Binder mutations at the surface of an S24/S26 peptidase domain

The target is a peptidase S24/S26A/S26B/S26C domain-containing protein from Candidatus Firestonebacteria, possibly one domain of it: MTGHRPICFMGDFPGVNKKIARDIIADEIINKGSIRIKVFGGSMSPTIRANSKIKIINSKQVKVGSIICYKTRSWFLIHRITGMNNKTGLITVEGDSKDSVVHKINKSDIIGVVEENMYNKIMHVVSKVERSLNIRP

The starting design is a 72-residue minibinder: NEEEEEEEERFLYAFLYKIYKKEGGESDAEIKKRAERMKKLIIKAMKENGVSLEEAMRNVEDIFNGRIPIEQ

The predicted pose of the binder on its target:
Amino acid sequence: MTGHRPICFMGDFPGVNKKIARDIIADEIINKGSIRIKVFGGSMSPTIRANSKIKIINSKQVKVGSIICYKTRSWFLIHRITGMNNKTGLITVEGDSKDSVVHKINKSDIIGVVEENMYNKIMHVVSKVERSLNIRP
Amino acid sequence: NEEEEEEEERFLYAFLYKIYKKEGGESDAEIKKRAERMKKLIIKAMKENGVSLEEAMRNVEDIFNGRIPIEQ
Repeated sequence: MTGHRPICFMGDFPGVNKKIARDIIADEIINKGSIRIKVFGGSMSPTIRANSKIKIINSKQVKVGSIICYKTRSWFLIHRITGMNNKTGLITVEGDSKDSVVHKINKSDIIGVVEENMYNKIMHVVSKVERSLNIRP
Repeated sequence: NEEEEEEEERFLYAFLYKIYKKEGGESDAEIKKRAERMKKLIIKAMKENGVSLEEAMRNVEDIFNGRIPIEQ
């Protein structure tokens, strides 16, 4: 019995070698200064919609509230900075969705900052209201 | 062999040049510089990971056509 693959999810794209693709994406950000790329998953919902395109800019000037793209062992993740510890250099990130899990990363893992448009900023406010009222999306 | 490798490199460079030119917004000199840099990166990655030229080129197309997403 052959398995079926969901469209546009991490880890199992047909014909994609993630090691090469990761290097290409990282190099585009570093050397062109930005990349426009599609996202999947829901951890930044409602702020960033699944299957929309975002612009990632080559910048490591970040603050609490920045949406960043950072390297993982196998790929990339996009999350919001919710805490920064200047003594340890650890950065706390999490998605905007109610069910998102908190992660800690090193600043050196950051490859870029997501450029937010008006929609993203409005929906970030919506996400904070939803969290405060414990409303599930 | 060396002749085969040189042909692959020339083909890859021409492929990258066409992609970057289609994007627009850069001078020819800028495009040539990007294509040469990316060519070297891809050649190195192919050797380190055992990836064919065809697979590498497919990855490039998929990235620039928006078929490879990032997880949020």

The site has two parts. A target helix presents nonpolar Ile20, Ala21, Ile24 and Ile25 alongside acidic Asp23, Asp27 and Glu28, and faces mainly the binder's second and third helices. Nearby, target strands and loops, including residues 37 to 44 and 75 to 78, receive the binder's C-terminal tail. All structures and binding changes here are computed, not measured in the laboratory.

The first step mutates the binder's glutamate 71 to lysine and glutamine 72 to arginine. Modeling suggests that the pair greatly loosens binding relative to the starting design. In that design, these tail residues form backbone hydrogen bonds with the target's Ile78 and Phe40, respectively. The variant cannot be placed reliably. Two long, positive side chains may suit this largely nonpolar area poorly, and both are discarded.

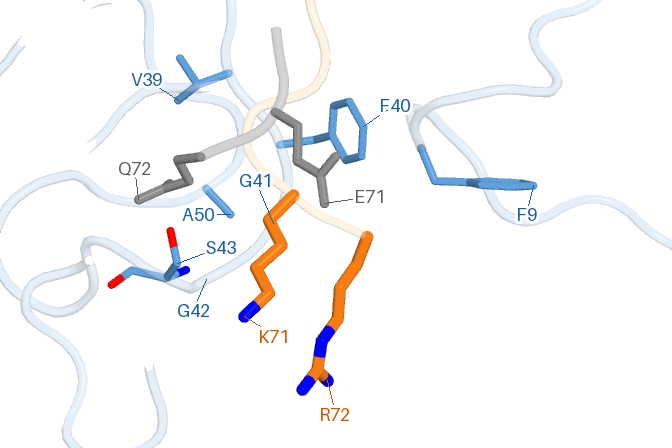
Glutamine 72 to arginine and glutamate 71 to lysine, laid onto the earlier pose near target Phe40 and Gly41, with old side chains gray, new ones orange and target residues blue. Here and below, any dashes link polar atoms that lie close in one sampled model; the description keeps to bonds found in a majority of the models.

With methionine 38 to phenylalanine, leucine 41 to tyrosine and glutamine 72 to asparagine, interaction is predicted to be strongly disfavored. The original Met38 and Leu41 lie against the target helix, while Gln72 hydrogen-bonds to the backbone of the target's Gly41, Met44 and Ile48. No dependable complex emerges to show whether the rings or the shorter amide are responsible. The starting design stays.

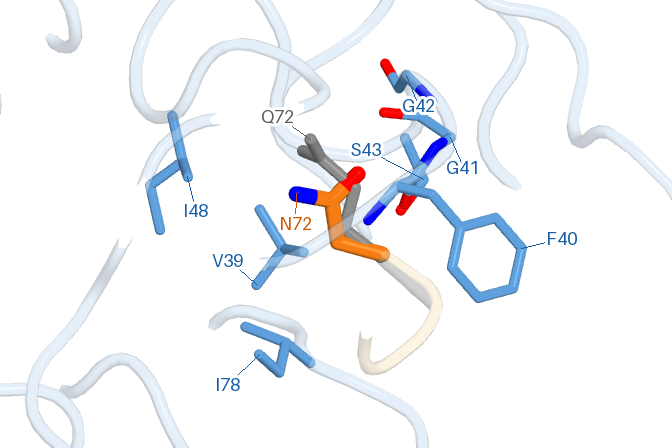
Glutamine 72 to asparagine, with target Val39 to Ser43, Ile48 and Ile78.

Swapped into the starting design, proline 69 to lysine and glutamate 71 to proline greatly boost predicted binding. Lys69 gives up the target's Phe13 but keeps its other contacts and adds a hydrogen bond to the target's Asn51. Pro71 retains the backbone bond to Ile78 and extends its contacts to the target's Trp75 and Phe76. A nonpolar ring plausibly suits these aromatics better than a carboxylate and may stiffen the tail, although the two contributions cannot be separated. Both mutations are kept, making this the best design so far.

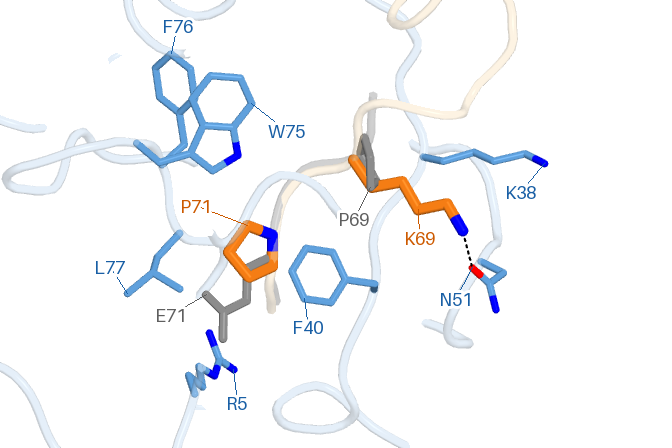
Proline 69 to lysine and glutamate 71 to proline, with target Phe40, Asn51, Trp75 and Phe76.

The next step changes isoleucine 42 to tryptophan and isoleucine 70 to valine. The calculation points to much looser binding than in the best design so far, with no trustworthy placement. Ile42 ordinarily meets the target's Ile24, and Ile70 nestles among the target's Ile37, Phe76, Leu77 and Ile78. Tryptophan may crowd the first position, or valine underfill the second. Neither is kept.

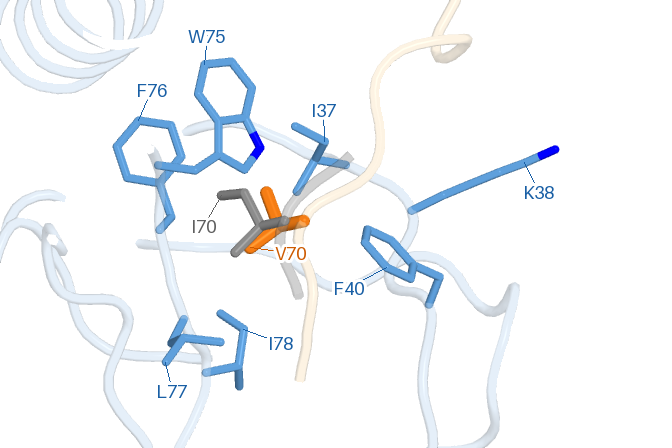
Isoleucine 70 to valine, with target Ile37 and Phe76 to Ile78.

Under arginine 37 to asparagine and isoleucine 63 to leucine, the modeled interaction is strongly disfavored. Arg37 makes a salt bridge with the target's Asp27 and a hydrogen bond with its Asn31, whereas the short, neutral asparagine holds no lasting contact. Leu63 still meets the target's Ile24 and Ile25 but loses Ala21. Either loss could matter, and the variant is dropped.

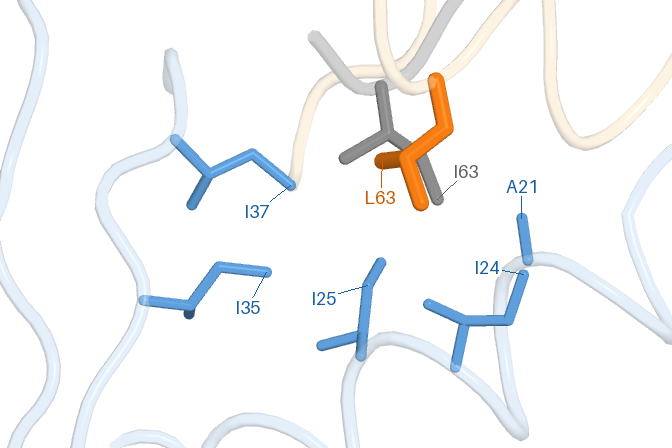
Isoleucine 63 to leucine, with target Ala21, Ile24 and Ile25.

Introducing arginine 37 to leucine, glutamate 55 to asparagine and proline 71 to threonine impairs predicted binding. Leucine cannot form the salt bridge with the target's Asp27. Thr71 keeps the backbone bond but leaves the target's Phe40, Trp75 and Phe76, while position 55 only grazes the target in either form. Lost charge pairing and lost aromatic contact are both likely costs, and nothing is carried forward.

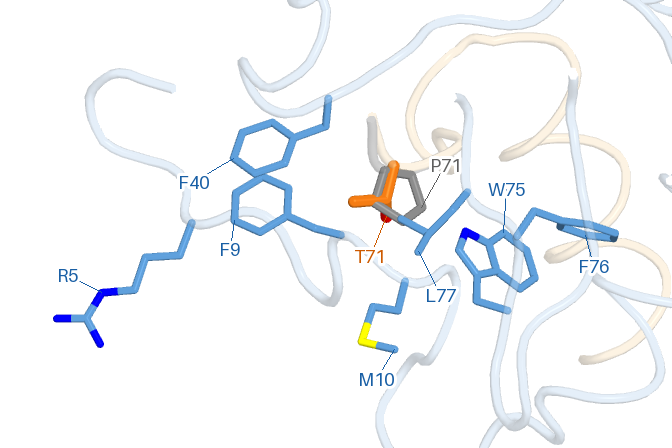
Proline 71 to threonine, with target Phe40, Trp75, Phe76 and Leu77.

Modeling suggests that valine 60 to tyrosine, isoleucine 63 to threonine and lysine 69 to alanine together loosen binding sharply. The variant's position is uncertain, so only the old contacts offer clues. Threonine puts a hydroxyl where Ile63 meets nonpolar target residues, alanine cannot reproduce the bond from Lys69 to the target's Asn51, and tyrosine adds bulk where Val60 just reaches the target's Ile24. The set is rejected.

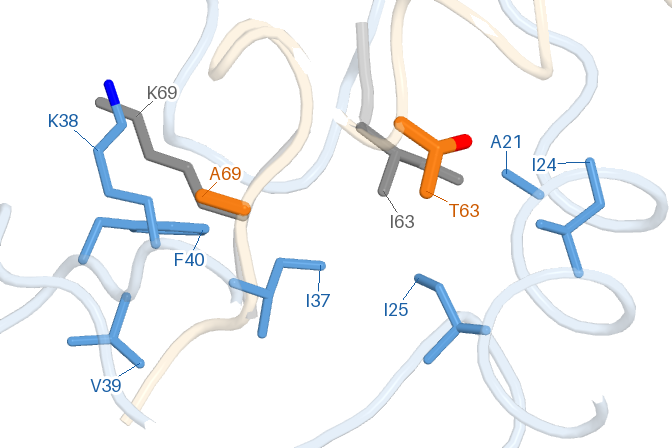
Lysine 69 to alanine and isoleucine 63 to threonine, with target Ala21, Ile24, Ile25 and Lys38 to Phe40.

With leucine 41 to lysine, isoleucine 42 to tryptophan and asparagine 49 to tyrosine, interaction is expected to be heavily disfavored. In the best design so far, Leu41 and Ile42 cover the middle of the target helix, and Asn49 only brushes the target's Lys19 and Ile20. The variant settles into no reliable arrangement. Trp42 recurs from an earlier loss, which makes it a suspect without isolating it. None of these mutations is retained.

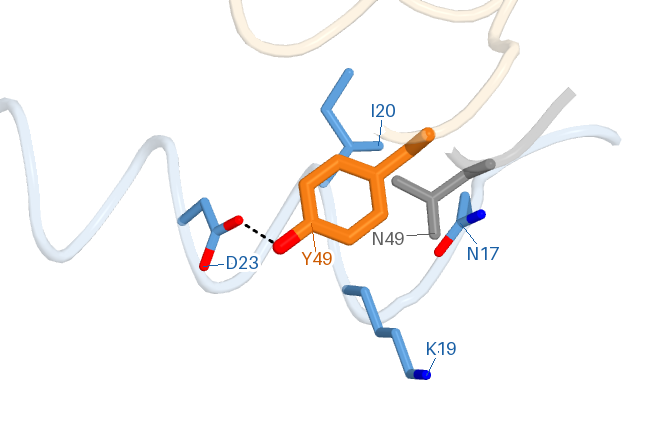
Asparagine 49 to tyrosine, with target Asn17, Lys19, Ile20 and Asp23.

Placed in the best design so far, arginine 34 to lysine, leucine 41 to phenylalanine and isoleucine 42 to valine severely impair computed binding. Lys34 keeps its charge but loses the salt bridge to the target's Glu28. Phe41 adds contact with the target's Ile24, while Val42 no longer holds it. The variant is dropped, and it suggests that even conservative replacements can be costly when they shorten a side chain's reach.

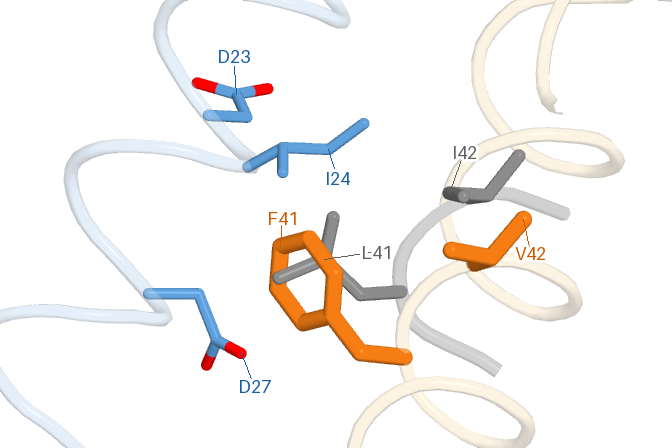
Leucine 41 to phenylalanine and isoleucine 42 to valine, with target Asp23, Ile24 and Asp27.

Arginine 37 to tyrosine with alanine 45 to glutamine gives a model that suggests far looser binding. Tyr37 touches the target's Asp27 and still hydrogen-bonds to its Asn31, and Gln45 gains a hydrogen bond to its Asp23. The salt bridge, however, is gone, as with every replacement of Arg37 so far. Neutral contacts may not make up for it, although glutamine could carry its own cost. Both are discarded.

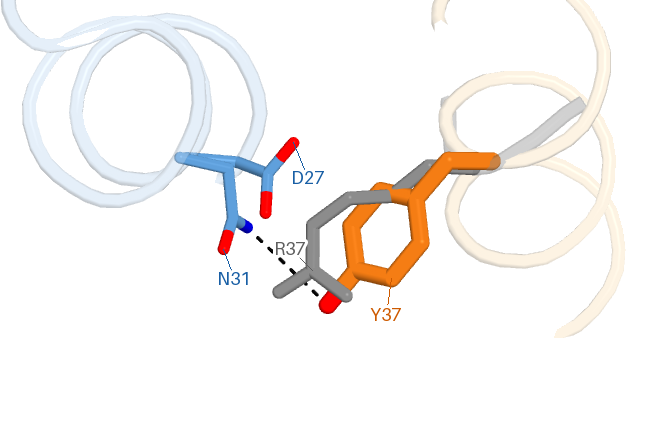
Arginine 37 to tyrosine, with target Asp27 and Asn31.

Under asparagine 49 to tyrosine, valine 51 to alanine and glutamine 72 to valine, interaction is predicted to be favored. Tyr49 lies across the target's Lys19 and Ile20 and hydrogen-bonds to its Asp23, while Ala51 draws back from Ile20. Val72 gives up glutamine's side-chain hydrogen bonds, keeps the backbone ones and gains nonpolar contact with the target's Val39 and Ile78. The binder's Asn59 also gains a bond to the backbone of the target's Ala21. No single mutation can take the credit, but the earlier loss involving Tyr49 probably arose from its companions. This variant becomes the best design so far.

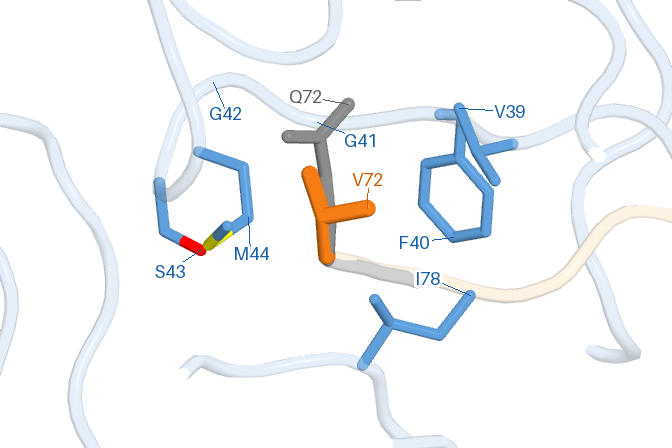
Glutamine 72 to valine, with target Val39, Phe40, Met44 and Ile78.

Swapping in leucine 41 to methionine, asparagine 59 to glycine and valine 72 to isoleucine leaves predicted binding essentially unaltered. Met41 trades the target's Asp27 for Ile24, Gly59 loses the bond to its Ala21, and Ile72 trades its Gly42 for Ile48. These positions appear to have some latitude, unless gains and losses cancel. The best design so far stands.

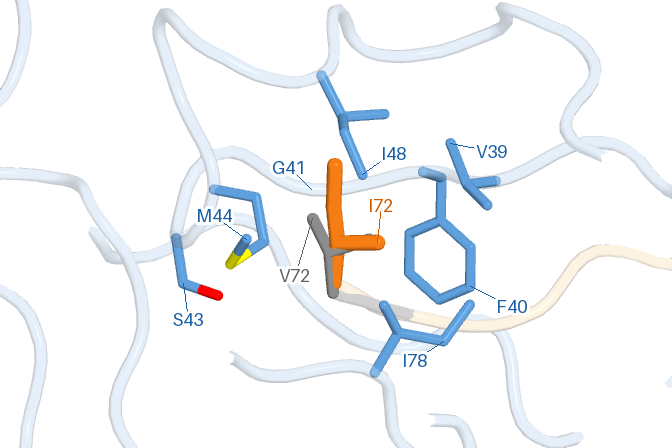
Valine 72 to isoleucine, with target Val39, Met44, Ile48 and Ile78.

The modeled complex suggests that isoleucine 42 to tyrosine, isoleucine 70 to valine and proline 71 to leucine greatly loosen binding. Tyr42 adds contact with the target's Ile20, but Val70 loses the target's Leu77, and Leu71 loses its Phe9, Trp75 and Phe76. The backbone bonds at positions 70 and 71 survive, so they seem insufficient to preserve the fit without suitable side chains. The variant is set aside.

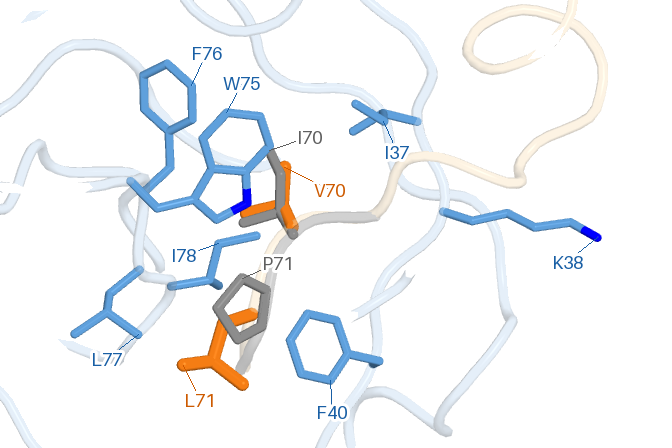
Isoleucine 70 to valine and proline 71 to leucine, with target Ile37, Phe40 and Trp75 to Ile78.

With methionine 46 to tryptophan, isoleucine 63 to leucine and isoleucine 70 to tryptophan, predicted interaction is strongly disfavored, and the binder's placement is unresolved. Met46 only skims the target's Ile20, but both isoleucines are well engaged. Together with the valine variants, this hints that position 70 needs a side chain of just isoleucine's size, though it is never mutated alone. Nothing is kept.

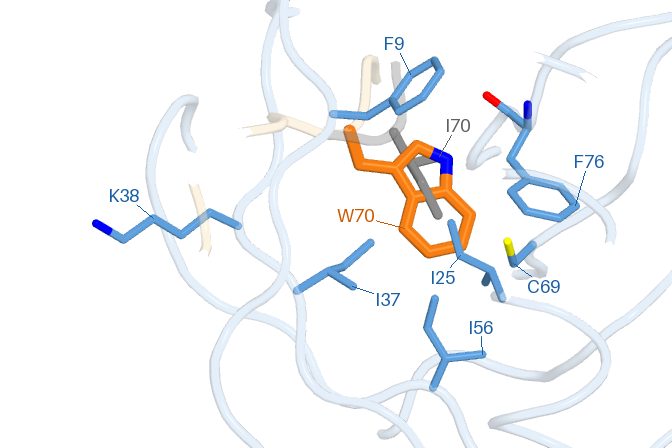
Isoleucine 70 to tryptophan, with target Ile37, Cys69 and Phe76.

Added to the best design so far, alanine 45 to leucine and valine 60 to aspartate sharply impair computed binding and yield no credible complex. Both original residues touch the target helix only lightly. Aspartate would put a charge near the target's Ile24 and might unsettle the binder's own fold, while leucine may lack room. Both are rejected.

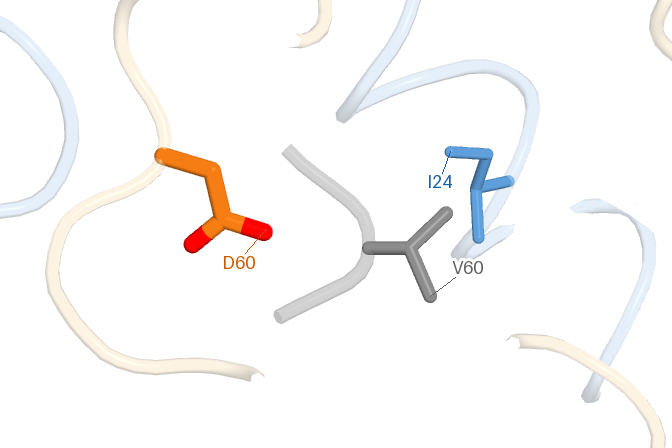
Valine 60 to aspartate, laid onto the earlier pose beside target Ile24.

Modeling suggests that glycine 66 to alanine and isoleucine 68 to methionine loosen binding greatly. Ala66 makes fuller contact with the target's Lys38, and Met68 keeps the target's Trp75 while adding its Ala21. These contacts do not explain the loss. Glycine may permit a backbone turn that the tail needs, and the pair is not adopted.

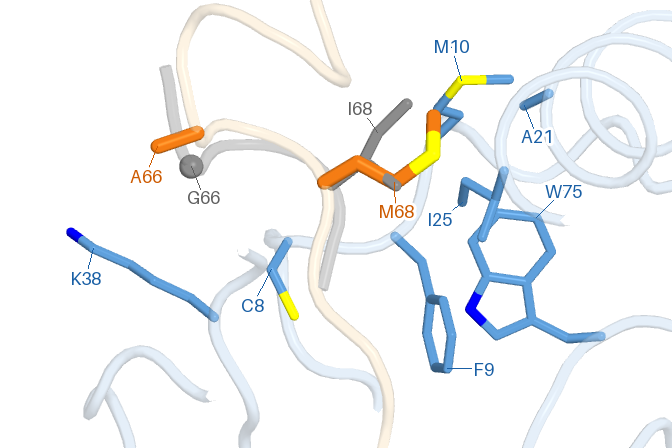
Isoleucine 68 to methionine and glycine 66 to alanine, with target Ala21, Lys38 and Trp75.

The best design overall carries Tyr49, Ala51, Lys69, Pro71 and Val72, has a confidently modeled interface, and is predicted to bind far better than the start: NEEEEEEEERFLYAFLYKIYKKEGGESDAEIKKRAERMKKLIIKAMKEYGASLEEAMRNVEDIFNGRIKIPV

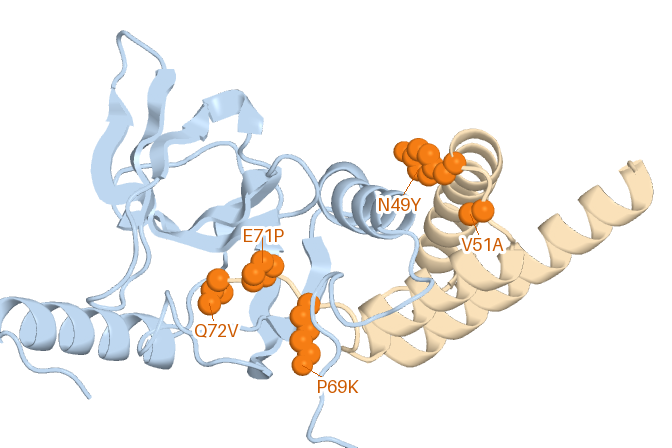
The final complex, with the target pale blue, the binder pale orange and side chains that differ from the start as orange spheres.

For this target, the predictions favor a tail that bonds backbone to backbone with the target's Lys38, Phe40 and Ile78. They favor lysine at binder position 69 to reach the target's Asn51, isoleucine at 70, proline at 71 against the target's aromatics, and valine or isoleucine at 72. Along the target helix, they favor binder Arg34 and Arg37 paired with the target's Glu28 and Asp27, medium-sized nonpolar side chains at 38, 41, 42 and 63, and tyrosine at 49 reaching the target's Asp23.

Because the mutations come in groups, these preferences are inferences. The predictions argue against replacing either arginine, resizing Ile42 or Ile70, enlarging Ala45 or Gly66, placing polar groups at 60 or 63, and ending the tail with two positive residues.